Mutations in a minibinder against a BolA family transcriptional regulator

The target is a BolA family transcriptional regulator, with this sequence: MNAEEIKNIIEASLADSKATVSGDEGKFEATVISNAFDGLSIVKQHQIIYKLLNEHIASGAIHALTIKAQTP

The starting binder has this sequence: SVNKALAALLQEFIEKVEKKMAEHGNNMEVIRAILDELIAGTKELKRKSTEPDPNFDDLPELVQEAKQFKSAGFVLFIFKNIKSSFEAN

Predicted starting complex, target first:
């Protein structure tokens, strides 16, 4: 799995979002910008992101991912 | 700050999980016991804080959900990211 695939999964799953993803070899960094994070705690923001990536992390396709969740 | 206090609590949790993984492998029963400690620690931190913060309630909720995970690696993934976000803010 590569950074472009992770970006596409995030943007397809989280409406009106923009994901900037970098990395390779299962180690990635993602910045996710979405209005869905507005008014949510840091914990809730991460809960949203891990739920949409859960199966890929569980399978080992994503070994390490550093996430920044932001509002526009 | 609340963010620094929560990051420190999560760092302590992460270290305990890593130690137990080294000792017992991916034994989720052992990891769930540490998750319960994290819930208790978060509630104690909330009690001592003079500053309201929704993370005090949201973190125990997520920790309860994490008890259903099958992998200590996935537990570490989630909580390391949350800790980093507290450190960045």
């Amino acid at each position: 799995m590569n950074a472009e695939e992770i970006k596409n999964i995030i943007e397809a799953s989280l409406a009106d979002s923009k994901a900037t993803v970098s990395g390779d070899e299962g180690k990635f960094e993602a910045t996710v910008i979405s209005n869905a994070f507005d008014g949510l705690s840091i914990v809730k923001q991460h809960q949203i992101i891990y739920k949409l990536l859960n199966e890929h992390i569980a399978s080992g396709a994503i070994h390490a991912l550093t996430i920044k969740a932001q509002t526009p | 700050s609340v963010n620094k206090a929560l990051a420190a609590l999560l760092q302590e949790f992460i270290e305990k999980v890593e130690k137990k993984m080294a000792e017992h492998g991916n034994n989720m029963e052992v990891i769930r016991a540490i998750l319960d400690e994290l819930i208790a620690g978060t509630k104690e931190l909330k009690r001592k804080s003079t500053e309201p913060d929704p993370n005090f309630d949201d973190l125990p909720e997520l920790v309860q959900e994490a008890k259903q995970f099958k992998s200590a690696g996935f537990v570490l993934f989630i909580f390391k990211n949350i800790k980093s976000s507290f450190e960045a803010n």

All structures and outcomes here are computed predictions, and none comes from a laboratory measurement.

Q: Does the F69T candidate lose or gain predicted affinity relative to the starting binder?

A: Neither. In a binder loop, F69 rests against target Y50, while threonine makes no steady contact with the target, so that contact appears dispensable. The starting binder remains the template, the best design so far, on which each candidate is built and against which it is judged.

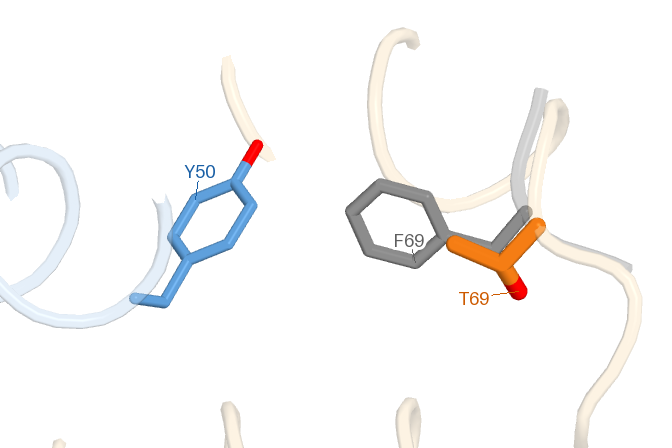
Binder mutation F69T beside target Y50, with the old side chain in gray, the new one in orange and the target in blue. In every panel, a dashed line is a polar contact in that particular model; the text follows the consensus of the predictions, so the two can differ.

Q: What does F77N do to the interaction with the target?

A: It is predicted to tighten it greatly. On binder helix 4, F77 lies against target I57 and L65. Asparagine sits against target A64 and L65 and hydrogen bonds to the L65 backbone, which suggests that this strand favors a polar partner. Binder F74 also gains contact with target H63 and A64, and binder F69 with target I57. F77N joins the template.

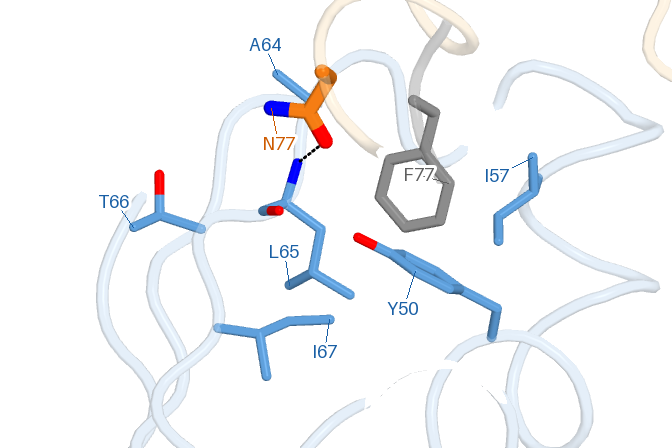
F77N with target residues including I57, A64 and L65.

Q: Does N81S weaken the interaction between binder and target?

A: No, the modelled interaction tightens. N81, on binder helix 4, hydrogen bonds to target Y50 and the backbone of target L65. Serine bonds instead to target H46 and the backbone of target I67, and both residues touch target T66. The shorter side chain may fit better beside the strand. N81S is carried forward.

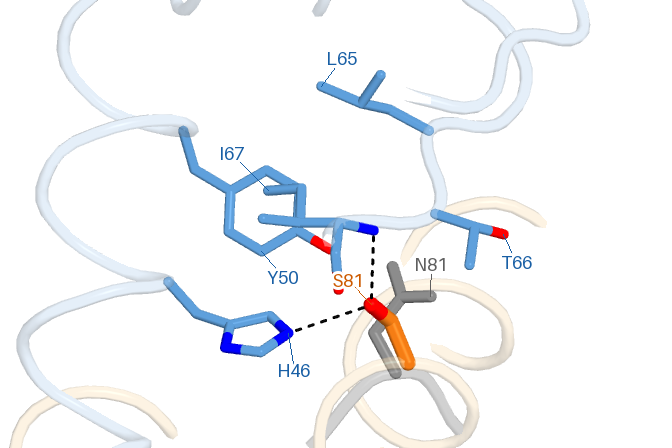
N81S among target H46, Y50, L65, T66 and I67.

Q: How would you characterize the impact of D58Y on the bound state?

A: The bound state is predicted to be strongly destabilized. D58, on binder helix 3, hydrogen bonds to target S41 and touches target V43 and K44. Tyrosine touches all three but loses the hydrogen bond, and the salt bridge from binder E61 to target K44 disappears. Although binder N55 gains a bond to S41, a small acid probably suits this spot beside a lysine better than a bulky ring. The template keeps D58.

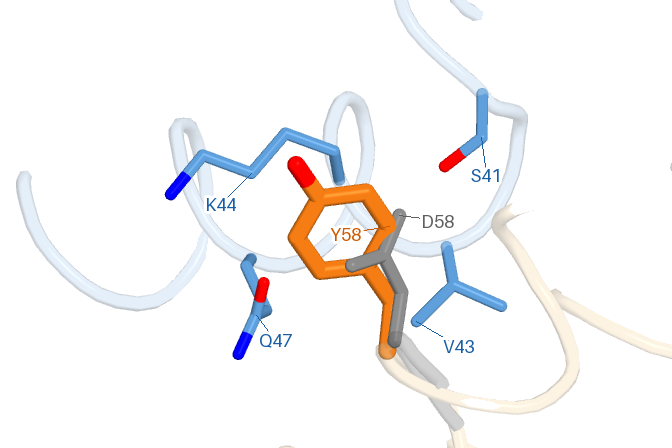
D58Y near target S41, V43, K44 and Q47.

Q: Is the F74Y candidate's predicted binding stronger or weaker?

A: Much weaker. F74, on binder helix 4, nestles among target Y50, I57, H63, A64 and L65, whereas tyrosine retains only Y50 and I57. Binder L62 also loses contact with target Q47. The added hydroxyl may be hard to accommodate in this largely nonpolar patch, and F74 stays.

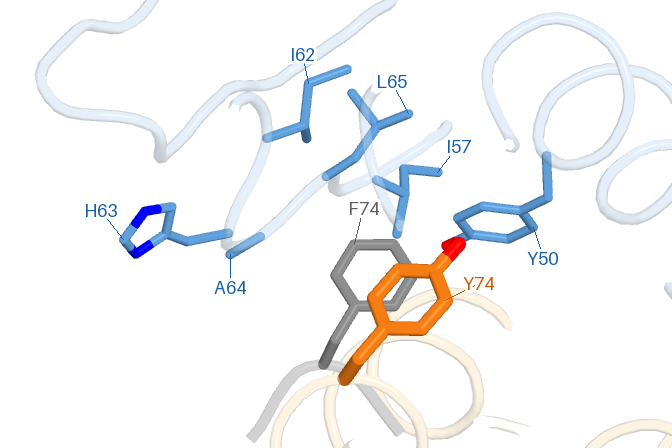
F74Y with target Y50, I57 and I62 through L65.

Q: Do F69W and S85N together damage the interface?

A: Yes, binding is expected to suffer badly. Tryptophan in the binder loop loses the contact F69 has with target I57. On helix 4, S85 only grazes the target, while asparagine meets target I42 and H46 and hydrogen bonds to H46 and the I67 backbone. However, binder N55, L62 and F74 each lose a packing contact. Neither mutation can be blamed alone, and neither is kept.

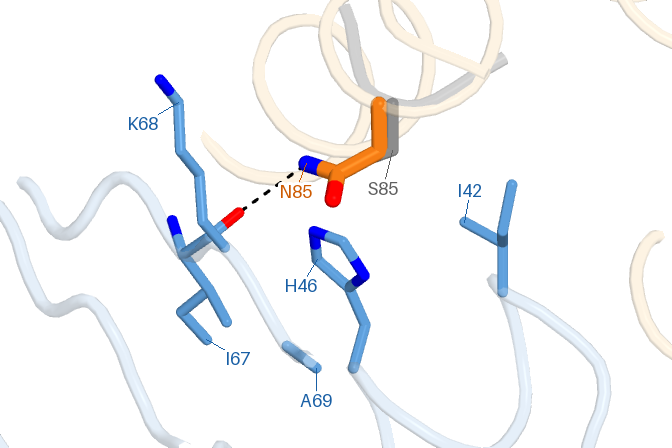
S85N near target I42, H46 and I67.

Q: Does the I82N candidate lose or gain affinity relative to the template?

A: It loses a great deal of predicted affinity. Both residues touch target H46 from binder helix 4, so the contacts do not explain the drop. One possibility is the cost of burying a polar amide without a hydrogen bond to the target. The template is unchanged.

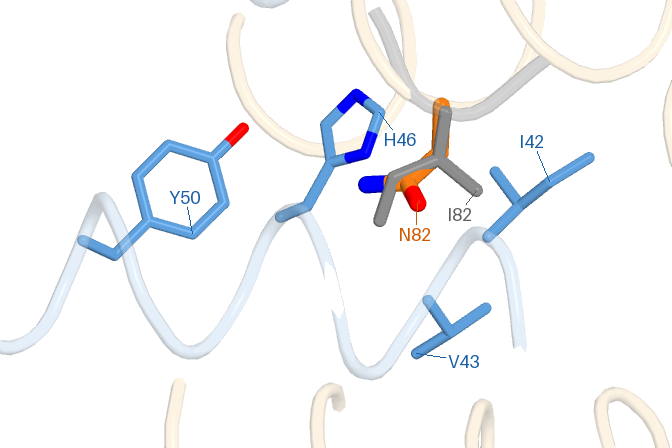
I82N beside target I42, V43, H46 and Y50.

Q: What does N55M do to the interaction with the target?

A: It loosens the modelled interaction considerably. N55, on binder helix 3, touches target V43 and hydrogen bonds to its backbone. Methionine keeps the contact but not the bond, and binder P54 and N89 lose touch with target S41 and I42, respectively, although binder S85 gains contact with I42. The amide probably anchors the binder at the start of the target helix, and N55 is retained.

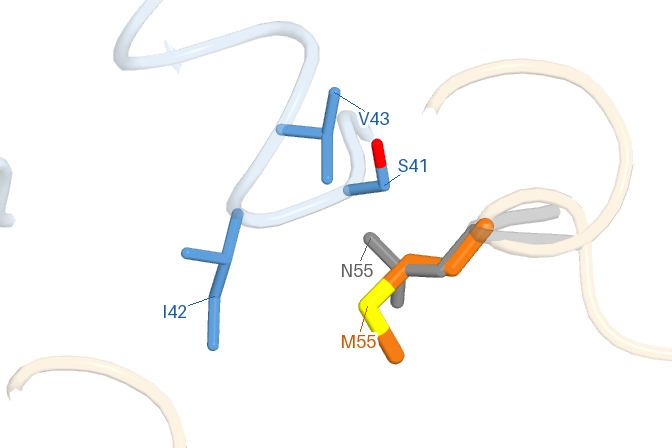
N55M beside target S41, I42 and V43.

Q: Do I78M and I82L together weaken the interaction?

A: No, it is predicted to tighten. Both positions lie on binder helix 4. Methionine rests on target Y50 as isoleucine does, while leucine extends the reach of position 82 from target H46 to I42 and V43 as well. Binder E65 and F86 gain packing against target Q47 and V43, respectively, though some packing on target L65 and the bond from binder S81 to H46 are lost. Fuller nonpolar coverage of the target helix may explain the gain, but the credit belongs to the pair, and both enter the template.

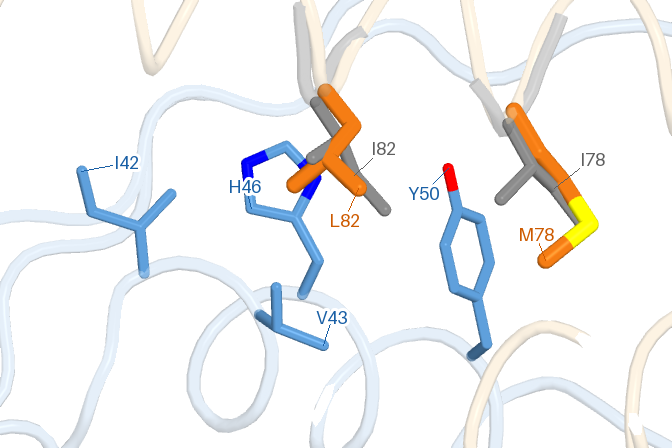
I78M and I82L with target I42, V43, H46 and Y50.

Q: How does L59F affect the bound state?

A: The computed bound state is destabilized. Either residue touches target V43 from binder helix 3, but with phenylalanine, binder E61 loses its hydrogen bond to target Q47 and binder E65 its packing there. The larger ring may nudge the helix out of place. L59 stays.

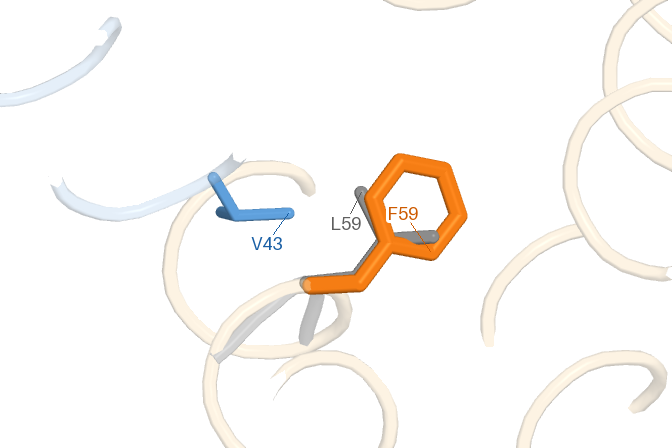
L59F next to target V43.

Q: Which word fits the S85V candidate's predicted binding, stronger or weaker?

A: Weaker. In the current template, binder S85 hydrogen bonds to target H46. Valine cannot make that bond and leans on target I42 instead, while binder L82 loses its own contact with I42. The hydroxyl appears more useful than extra nonpolar surface, and serine is kept.

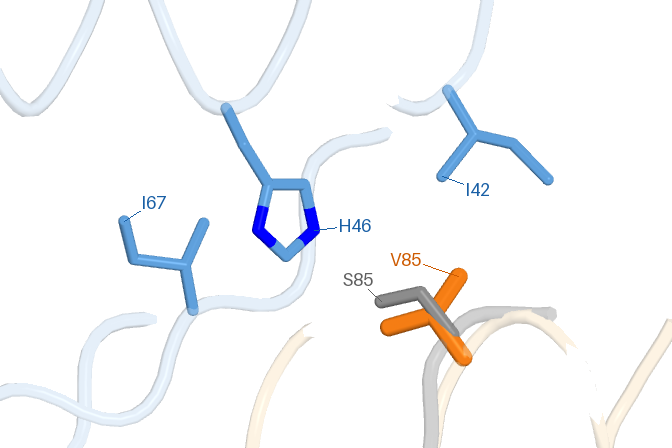
S85V with target I42, H46 and I67.

Q: Does F86V damage the interface?

A: No, binding is expected to hold. F86, late in binder helix 4, covers target I42 and V43, whereas valine only brushes I42. New contacts may compensate, as binder F74 reaches target L65 and binder S85 bonds to the backbone of target I67. With no clear gain, the template keeps F86.

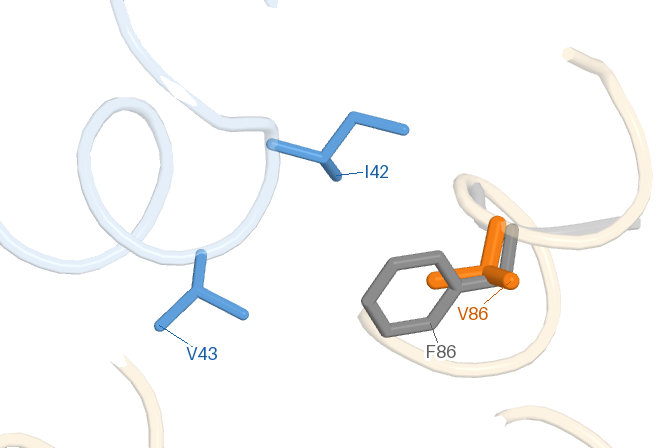
F86V beside target I42 and V43.

Q: On the template that now carries M78 and L82, does F74Y lose or gain affinity?

A: It again loses much of the predicted affinity. This time tyrosine keeps the same target neighbors as phenylalanine, Y50, I57, H63 and A64, and only the packing of binder E65 against target Q47 is lost. The contacts hardly account for so large a drop, but a penalty for burying the hydroxyl would fit both results. F74 remains.

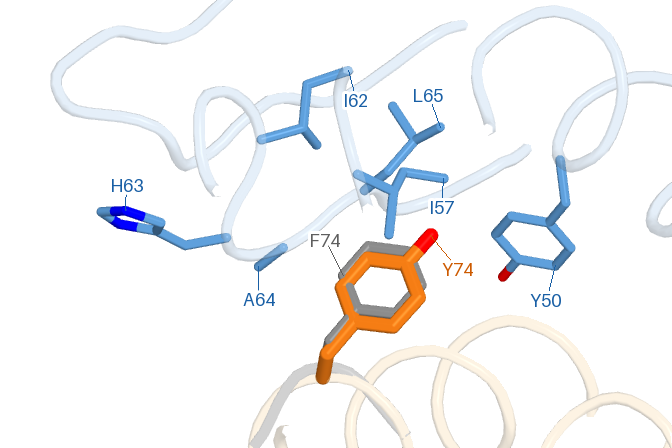
F74Y among target residues including Y50, I57, H63 and A64.

Q: What does M78E do to the interaction with the target?

A: It is predicted to loosen it. Glutamate still lies against target Y50, but a charge is probably less welcome on that ring than a nonpolar chain. Binder E61 loses its bond to target Q47 and binder E65 its packing there. New contacts from binder F69 to target N54 and A58, and from binder F74 to target L65, do not make up the difference. M78 stays.

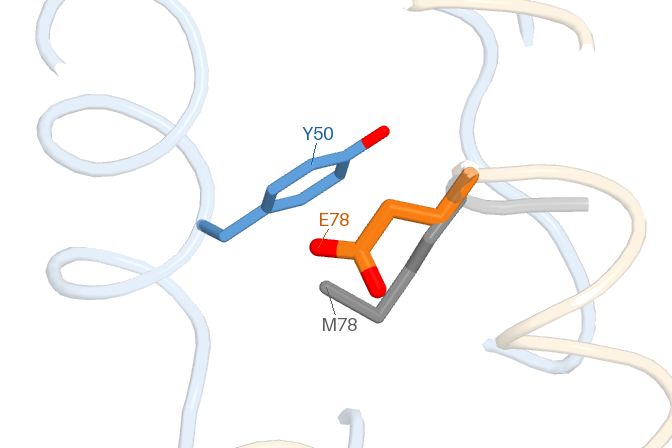
M78E next to target Y50.

Q: Does E65Q weaken the interaction?

A: No, the modelled interaction is essentially unaffected. E65, on binder helix 3, touches and hydrogen bonds to target Q47 and forms a salt bridge with target K51. Glutamine keeps only the hydrogen bond, so the salt bridge seems to add little. Binder D58 and E61 also each lose a contact, while binder F74 gains one with target L65. The template retains E65.

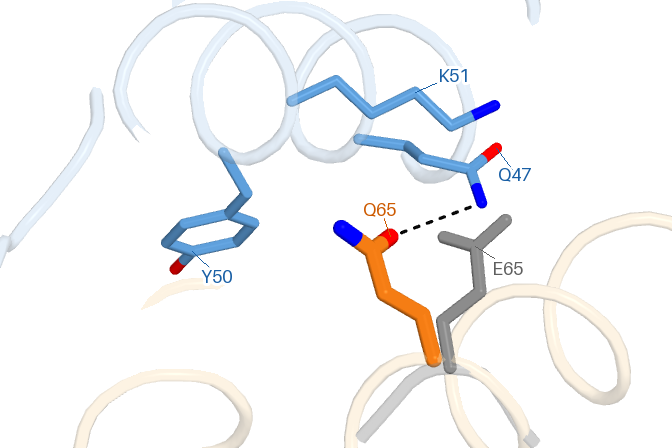
E65Q near target Q47, Y50 and K51.

Q: How would you characterize the joint impact of F69I and F74I on the bound state?

A: It is destabilized in the prediction. Binder position 69 loses its contact with target I57, and position 74 keeps target I57 and H63 but gives up Y50 and A64. Isoleucine may be too small to span the patch that a phenyl ring covers, though the effects of the two mutations cannot be separated. Neither is carried forward.

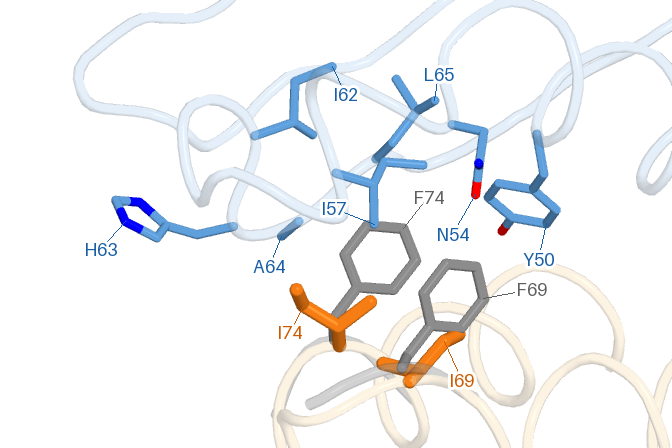
F69I and F74I with target residues including Y50, I57, H63 and A64.

Q: With S81R and S85N together, is predicted binding stronger or weaker?

A: Far weaker. Arginine keeps serine's contact with target T66 and its bond to the target I67 backbone, and adds packing against I67. Asparagine, like serine, bonds to target H46. The contacts leave the loss unexplained, although two larger side chains may crowd helix 4 against the target. Both serines stay.

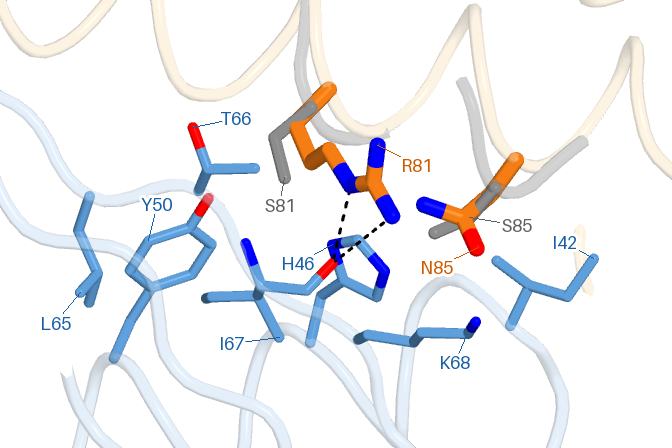
S81R and S85N near target H46, T66 and I67.

Q: Does M78W damage the interface?

A: Yes, binding is expected to suffer. Tryptophan touches target Y50 as methionine does, and binder S85 gains packing against target H46, but target Q47 loses its bond from binder E61 and its packing with binder E65. The large, rigid ring may disturb how the binder's helices sit. The template keeps M78.

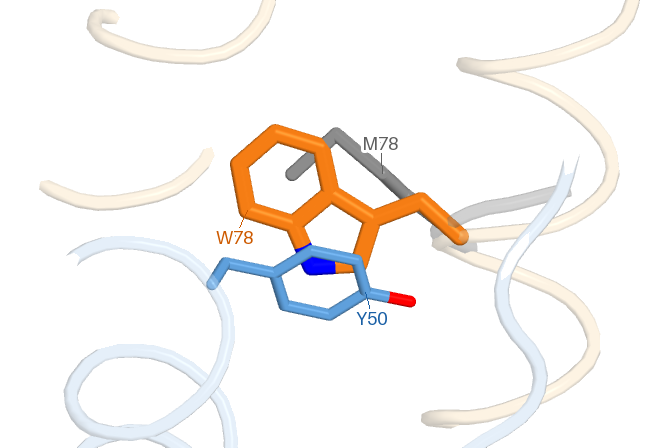
M78W beside target Y50.

The best design overall carries F77N, I78M, S81 from the N81S mutation, and I82L. It is predicted to bind far better than the starting binder, and its interface is modelled with confidence.

Its sequence is: SVNKALAALLQEFIEKVEKKMAEHGNNMEVIRAILDELIAGTKELKRKSTEPDPNFDDLPELVQEAKQFKSAGFVLNMFKSLKSSFEAN

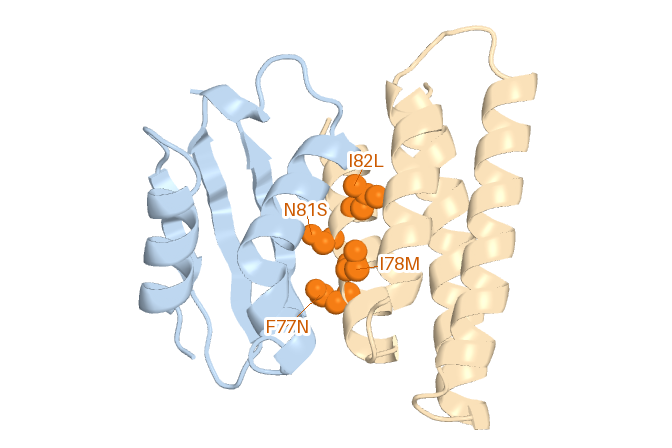
The whole final complex, with the target in pale blue, the binder in pale orange and the side chains that differ from the start as orange spheres.

The predictions favor compact polar residues where binder helix 4 meets the target's strand and H46: N77 and S81 bond to the backbone of target L65 and I67, and S85 bonds to target H46. Beside them, they favor nonpolar side chains: phenylalanine at 74 in the patch around target Y50 and I57, and the pair of M78 on target Y50 and L82 across target I42, V43 and H46. On binder helix 3, they favor N55 and D58 as hydrogen-bonding partners for target S41 through V43, with leucine at 59.

Binder positions 65, 69 and 86 appear more forgiving, each tolerating the single mutation tried there. The predictions argue against tyrosine at 74, large rings at 58, 59 or 78, an acid at 78, asparagine at 82, nonpolar replacements at 55 or 85, and enlarging 81 and 85 together.